# Reshaping a nanobody against a zinc ribbon protein

The starting design is a nanobody whose CDR3 loop rests on a largely hydrophobic patch of its target, a putative zinc ribbon domain-containing protein from Chloroflexota. All structures and binding effects described here are computed, and none has been measured.

Target: MTSPAAPVCQSCAMPMTKTEEHGTQADGSVHDEYCTYCYQKGAFVTPDQTMESMADFISSMIPAEAIPEGSDAAATARQTLADLKRWQ

Starting nanobody: QVQLQESGGGLVQPGGSLRLSCAASGDISSFYLSGWYRQSPGKQRELVATIISTGGKDHVYSVKGRFTISRENAKNAWYLQMNSLKPEDTGVYYCHAFRLFSPESWGQGTQVTVSS

Numbering runs sequentially along each chain, without an antibody scheme. In CDR3, F101 sits against the target's C12, M14, Y37, F57 and M61, flanked by F98 and L100, while R99 forms a salt bridge with target E21. In CDR1, D27 hydrogen-bonds to target T17, and Y32 lies on target I58 and I62. CDR2 and the framework meet the target around E65, A66 and P68.

Each round alters the parent, meaning the best design so far, and is compared with it.

## Round 1: T50->S/E104->V

In CDR2, T50 grazes target A66 and P68. In CDR3, E104 rests on target P63, near the similarly charged E65. The pair is predicted to destabilize the complex greatly, so the parent stays. Removing a charge repulsion sounds helpful, but no reliable pose emerges to show what happens.

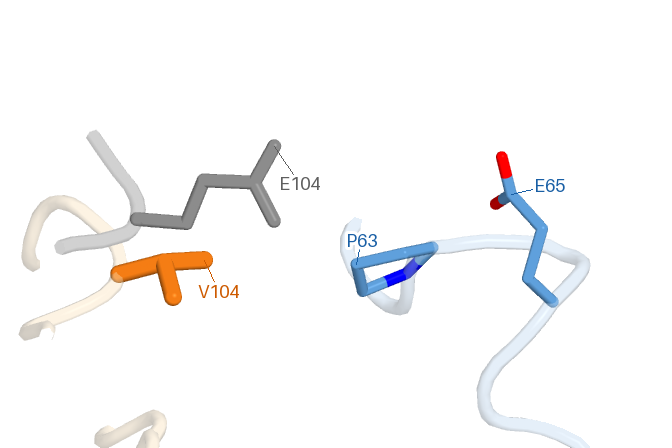
E104->V near target P63 and E65, with the old side chain gray, the new one orange and target residues blue. Here and below, any dashes link polar atoms that lie close in one sampled model; the discussion ignores those that don't recur across predictions.

## Round 2: I52->E/G55->P

Both positions are in CDR2: I52 leans on target P68, and G55 skims A13 and T80. The prediction is a strongly destabilized complex, and the variant is dropped. Its pose is uncertain, though a charge may be a poor substitute for a hydrophobic contact.

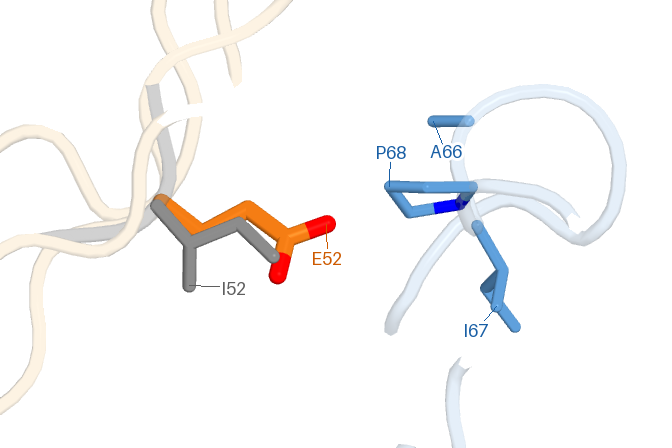
I52->E laid onto the parent's pose, with target A66, I67 and P68.

## Round 3: I52->T

The isoleucine on target P68 now becomes a smaller, polar threonine. This alone is predicted to destabilize the complex sharply and is not kept. There is no dependable pose, but position 52 seems to need its nonpolar bulk.

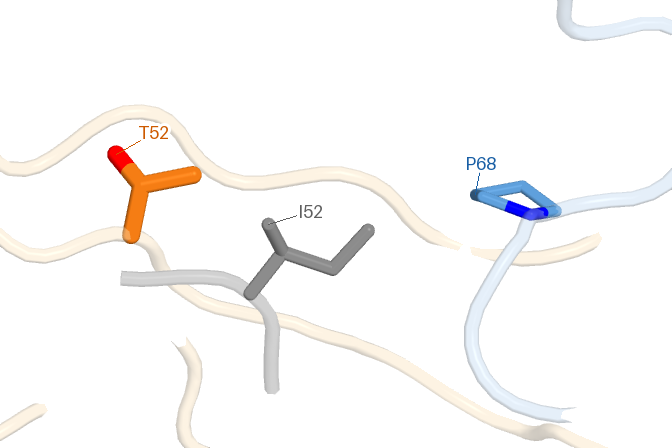
I52->T beside target P68.

## Round 4: D27->Y/L33->F

In CDR1, D27 hydrogen-bonds to target T17, and L33 brushes I62 and A66. Making both aromatic brings a large predicted destabilization, and the parent stands. With the binding mode unresolved, a lost hydrogen bond and crowding are both just possibilities.

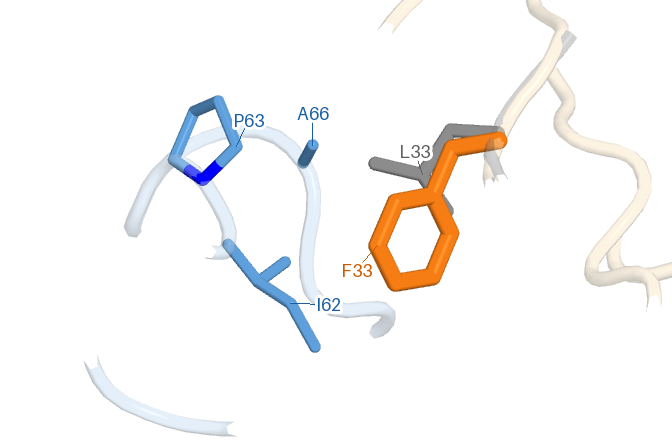
L33->F laid onto the parent's pose, with target I62, P63 and A66.

## Round 5: T54->S/R99->L

T54 in CDR2 lies at the fringe of target A13 and T80, while R99 pairs with target E21. These changes are predicted to destabilize the complex and are discarded. Leucine cannot form the salt bridge, but without a trustworthy pose the cause stays open.

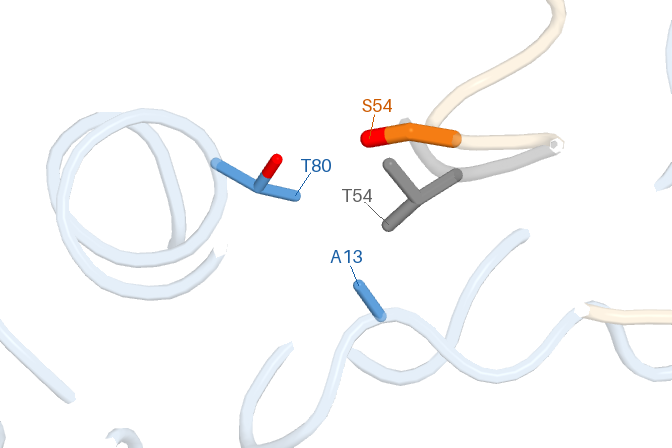
T54->S laid onto the parent's pose, with target A13 and T80.

## Round 6: S30->I/T50->F

S30 in CDR1 only just reaches target P15 and E21, and T50 is similarly marginal at A66 and P68. The bulkier pair is expected to destabilize the complex, leaving the parent in place. The variant cannot be positioned confidently, so contacts offer no explanation.

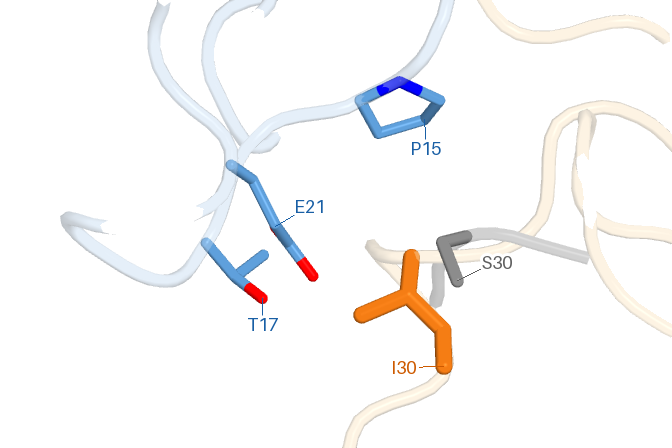
S30->I near target P15, T17 and E21.

## Round 7: L100->I

L100 in CDR3 presses on target M61. Even this swap between isomers is predicted to destabilize the complex, so leucine remains. The pose is unclear, but isoleucine branches closer to the backbone, which suggests that shape matters here.

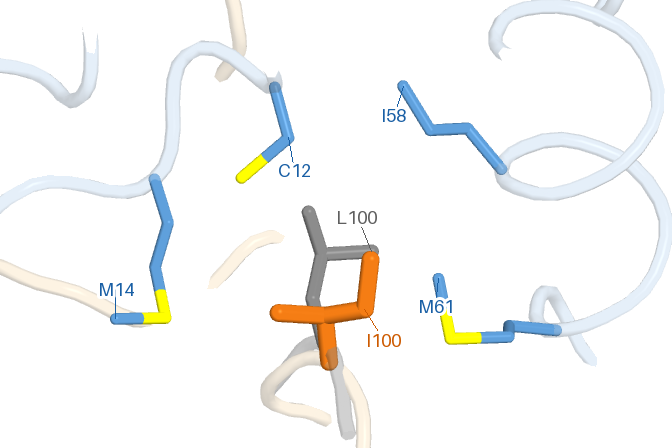
L100->I laid onto the parent's pose, with target C12, M14, I58 and M61.

## Round 8: L33->D/G55->S

L33 lightly touches target I62 and A66, and G55 does the same at A13 and T80. The modelled complex is heavily destabilized, and neither change survives. No firm pose is found, although aspartate would plausibly be costly among nonpolar neighbors.

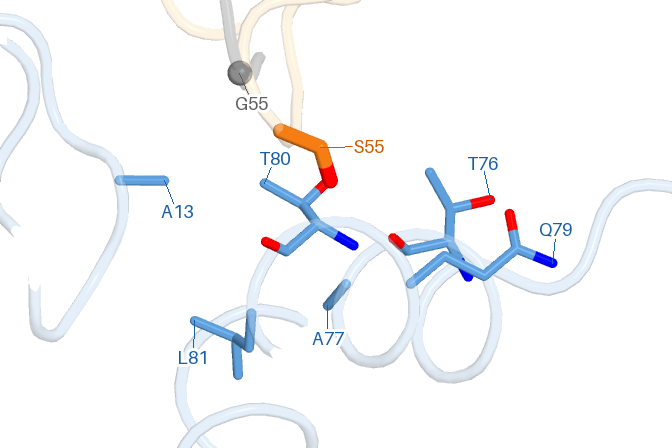
G55->S laid onto the parent's pose, with target A13, T76, A77, Q79, T80 and L81.

## Round 9: F101->W

F101 occupies the patch formed by target C12, M14, Y37, F57 and M61. Tryptophan is predicted to stabilize the complex, and this variant becomes the parent. It meets the same residues, probably covering them more fully with its larger ring. The binder's L100 also gains contact with target M14, while D27 loses its hydrogen bond to target T17.

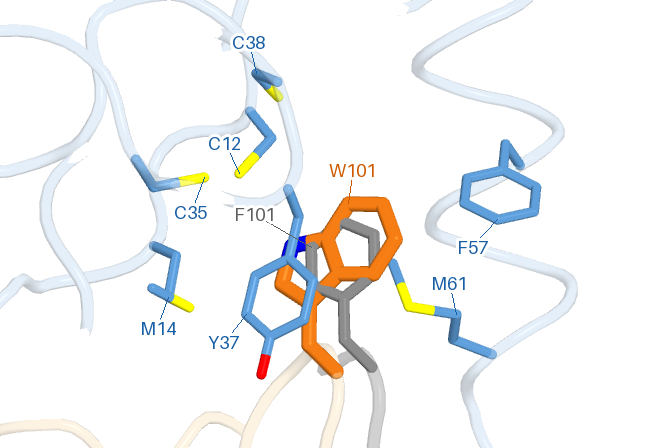
F101->W among target C12, M14, C35, Y37, C38, F57 and M61.

## Round 10: G55->P/F98->S

G55 is at the edge of target T80, and F98 covers target M61, I62 and P63. Together the changes are predicted to stabilize the complex, and both carry forward.

The nanobody shifts. P55 nestles against target V8, A13 and T80, while S98 only grazes M61. Binder Y32 gains a hydrogen bond to the backbone of target I58 and contact with M61, and framework L47 reaches target P63. The framework gives up its hydrogen bond to target A66 and its contact with P68, and R99 loses its salt bridge.

Removing the phenyl ring may let the binder settle where proline is useful, but neither change is tested alone. G55->P also appeared in round 2, so its value likely depends on its companions.

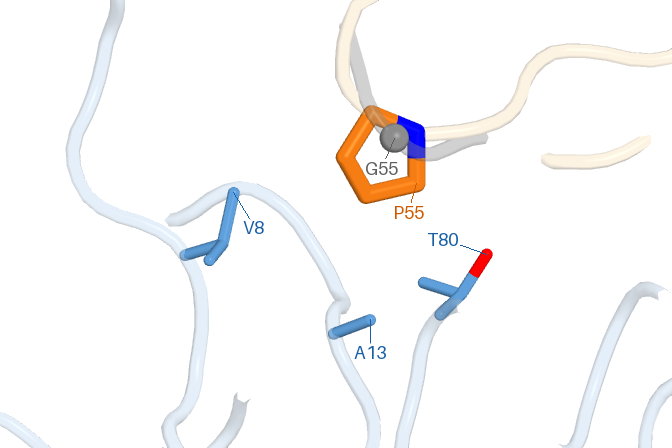
G55->P with target V8, A13 and T80, the old binder laid onto the new pose.

## Round 11: D27->G/Y32->W

In this parent, D27 again hydrogen-bonds to target T17. Y32 bonds to the backbone of target I58 and lies across I58, M61 and I62. A large destabilization is predicted, and the parent is retained. W32 keeps the packing, but both hydrogen bonds vanish, and G27 merely brushes target K18. Either lost bond could contribute.

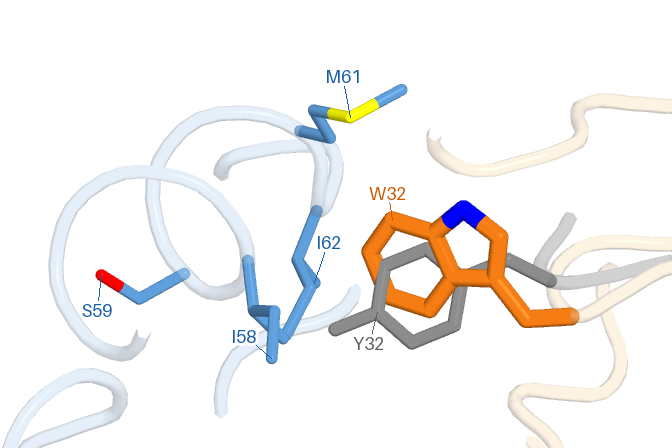
Y32->W against target I58, S59, M61 and I62.

## Round 12: I52->E/W101->F

I52 now rests on target I62, and W101 on target C12, Y37, M54 and F57. This combination is predicted to destabilize the complex severely and is set aside. The nanobody docks differently, with E52 against target Y37 and F101 displaced to target I62, P63 and A66. Both changes are suspect, given the earlier polar swaps at 52 and the advantage of tryptophan in round 9.

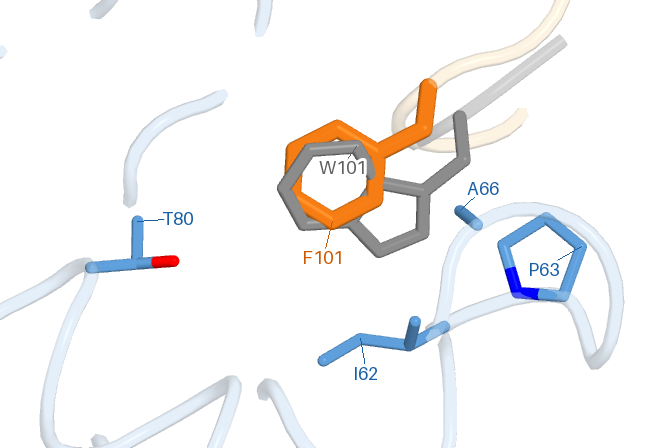
W101->F with target I62, P63, A66 and T80, the old binder laid onto the new pose.

## Round 13: D27->P

Here only D27, the hydrogen-bond partner of target T17, changes. Proline is expected to destabilize the complex greatly, so aspartate stays. No convincing pose results. Proline cannot supply the side-chain bond and may also distort CDR1.

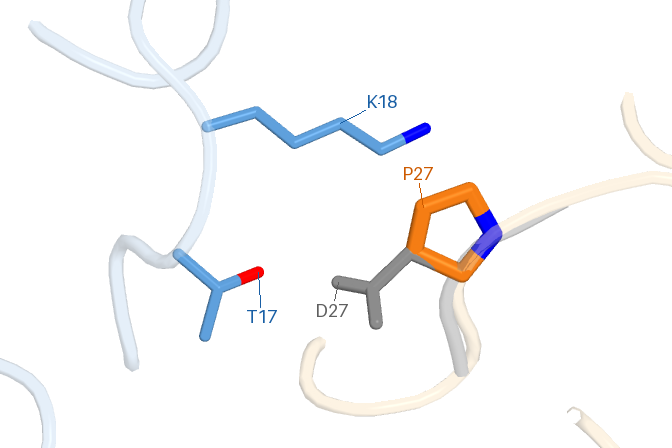
D27->P laid onto the parent's pose, with target T17 and K18.

## Round 14: L100->G

L100 now fits against target C12, F57, I58 and M61. Deleting its side chain causes a steep predicted destabilization, and the change is rejected. The pose is undetermined, but glycine would presumably leave a hydrophobic gap and loosen the loop.

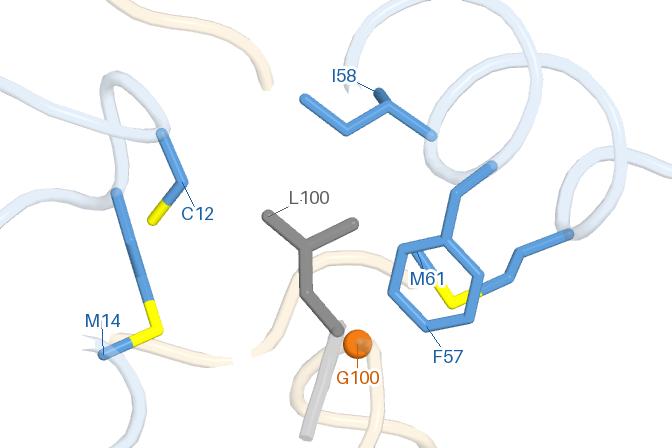
L100->G near target C12, M14, F57, I58 and M61.

## Round 15: L100->F/W101->Y

These neighbors share target C12 and F57, with L100 also on I58 and M61, and W101 on target Y37 and M54. The pair is predicted to destabilize the complex, and the parent holds. F100 picks up target A13 and M14 but leaves F57, while Y101 trades target M54 for M14. As with isoleucine and glycine, phenylalanine may fit position 100 less well than leucine, though it is not tested alone.

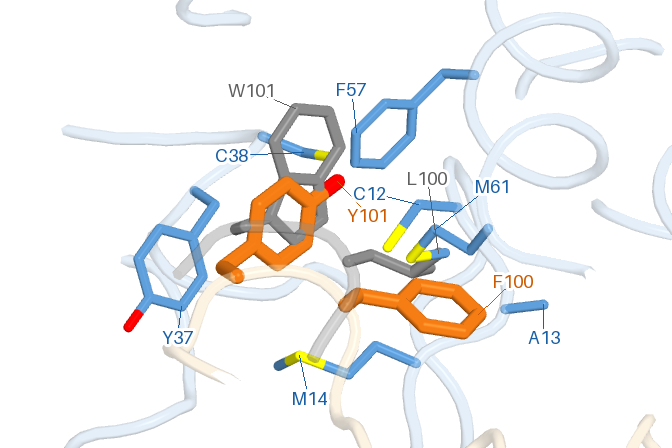
L100->F/W101->Y among target C12, A13, M14, Y37, C38, F57 and M61.

## Round 16: S30->D/W101->Y

S30 lies against target P15, and W101 against target C12, Y37, M54 and F57. These changes are predicted to stabilize the complex, and both are kept. D30 forms a salt bridge with target K18, despite the like charge of E21 nearby. Y101 contacts target C12, M14, Y37 and F57, just as in round 15. The opposite outcomes thus point to its partner change, but do not show whether tyrosine itself improves on tryptophan.

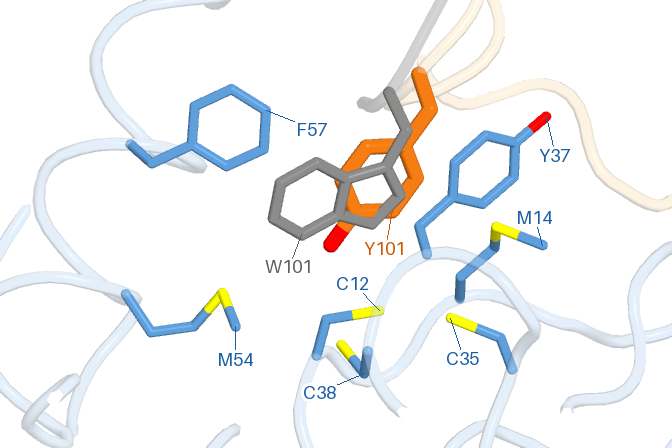
W101->Y among target C12, M14, C35, Y37, C38, M54 and F57.

## The resulting design

The best design comes from round 16 and differs from the start by S30->D/G55->P/F98->S/F101->Y. Its complex is predicted to be far more stable than the original, with a confidently modelled interface.

Final nanobody: QVQLQESGGGLVQPGGSLRLSCAASGDISDFYLSGWYRQSPGKQRELVATIISTPGKDHVYSVKGRFTISRENAKNAWYLQMNSLKPEDTGVYYCHASRLYSPESWGQGTQVTVSS

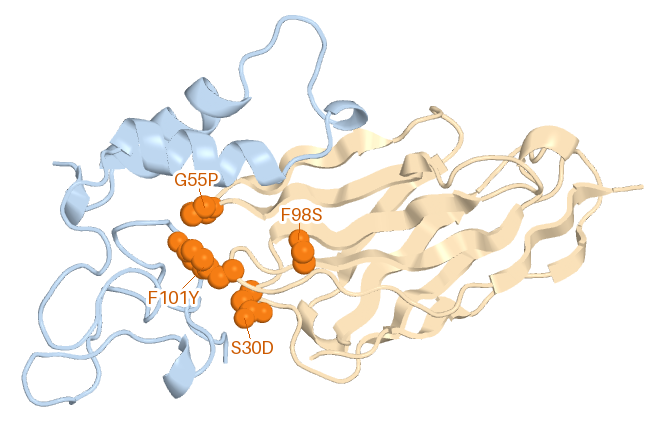
The whole final complex, with the target pale blue, the binder pale orange and the side chains that differ from the start as orange spheres.

## What this target wants

The predictions favor a hydrophobic center supplied by CDR3. Binder position 101 suits tryptophan or, alongside D30, tyrosine, set against target C12, Y37 and F57. Position 100 favors leucine against target C12, F57, I58 and M61.

Around that center, they favor isoleucine at 52 on target I62, and tyrosine at 32, which both packs and reaches the backbone of target I58. Proline at 55, against target V8, A13 and T80, is favored in combination with a small serine at 98. At the polar edge, aspartates at 27 and 30 complement target T17 and K18.

On the same computed evidence, avoid polar replacements at 52, reshaping or removing the leucine at 100, and proline at 27. Be wary, too, of giving up the CDR1 hydrogen bonds for extra bulk.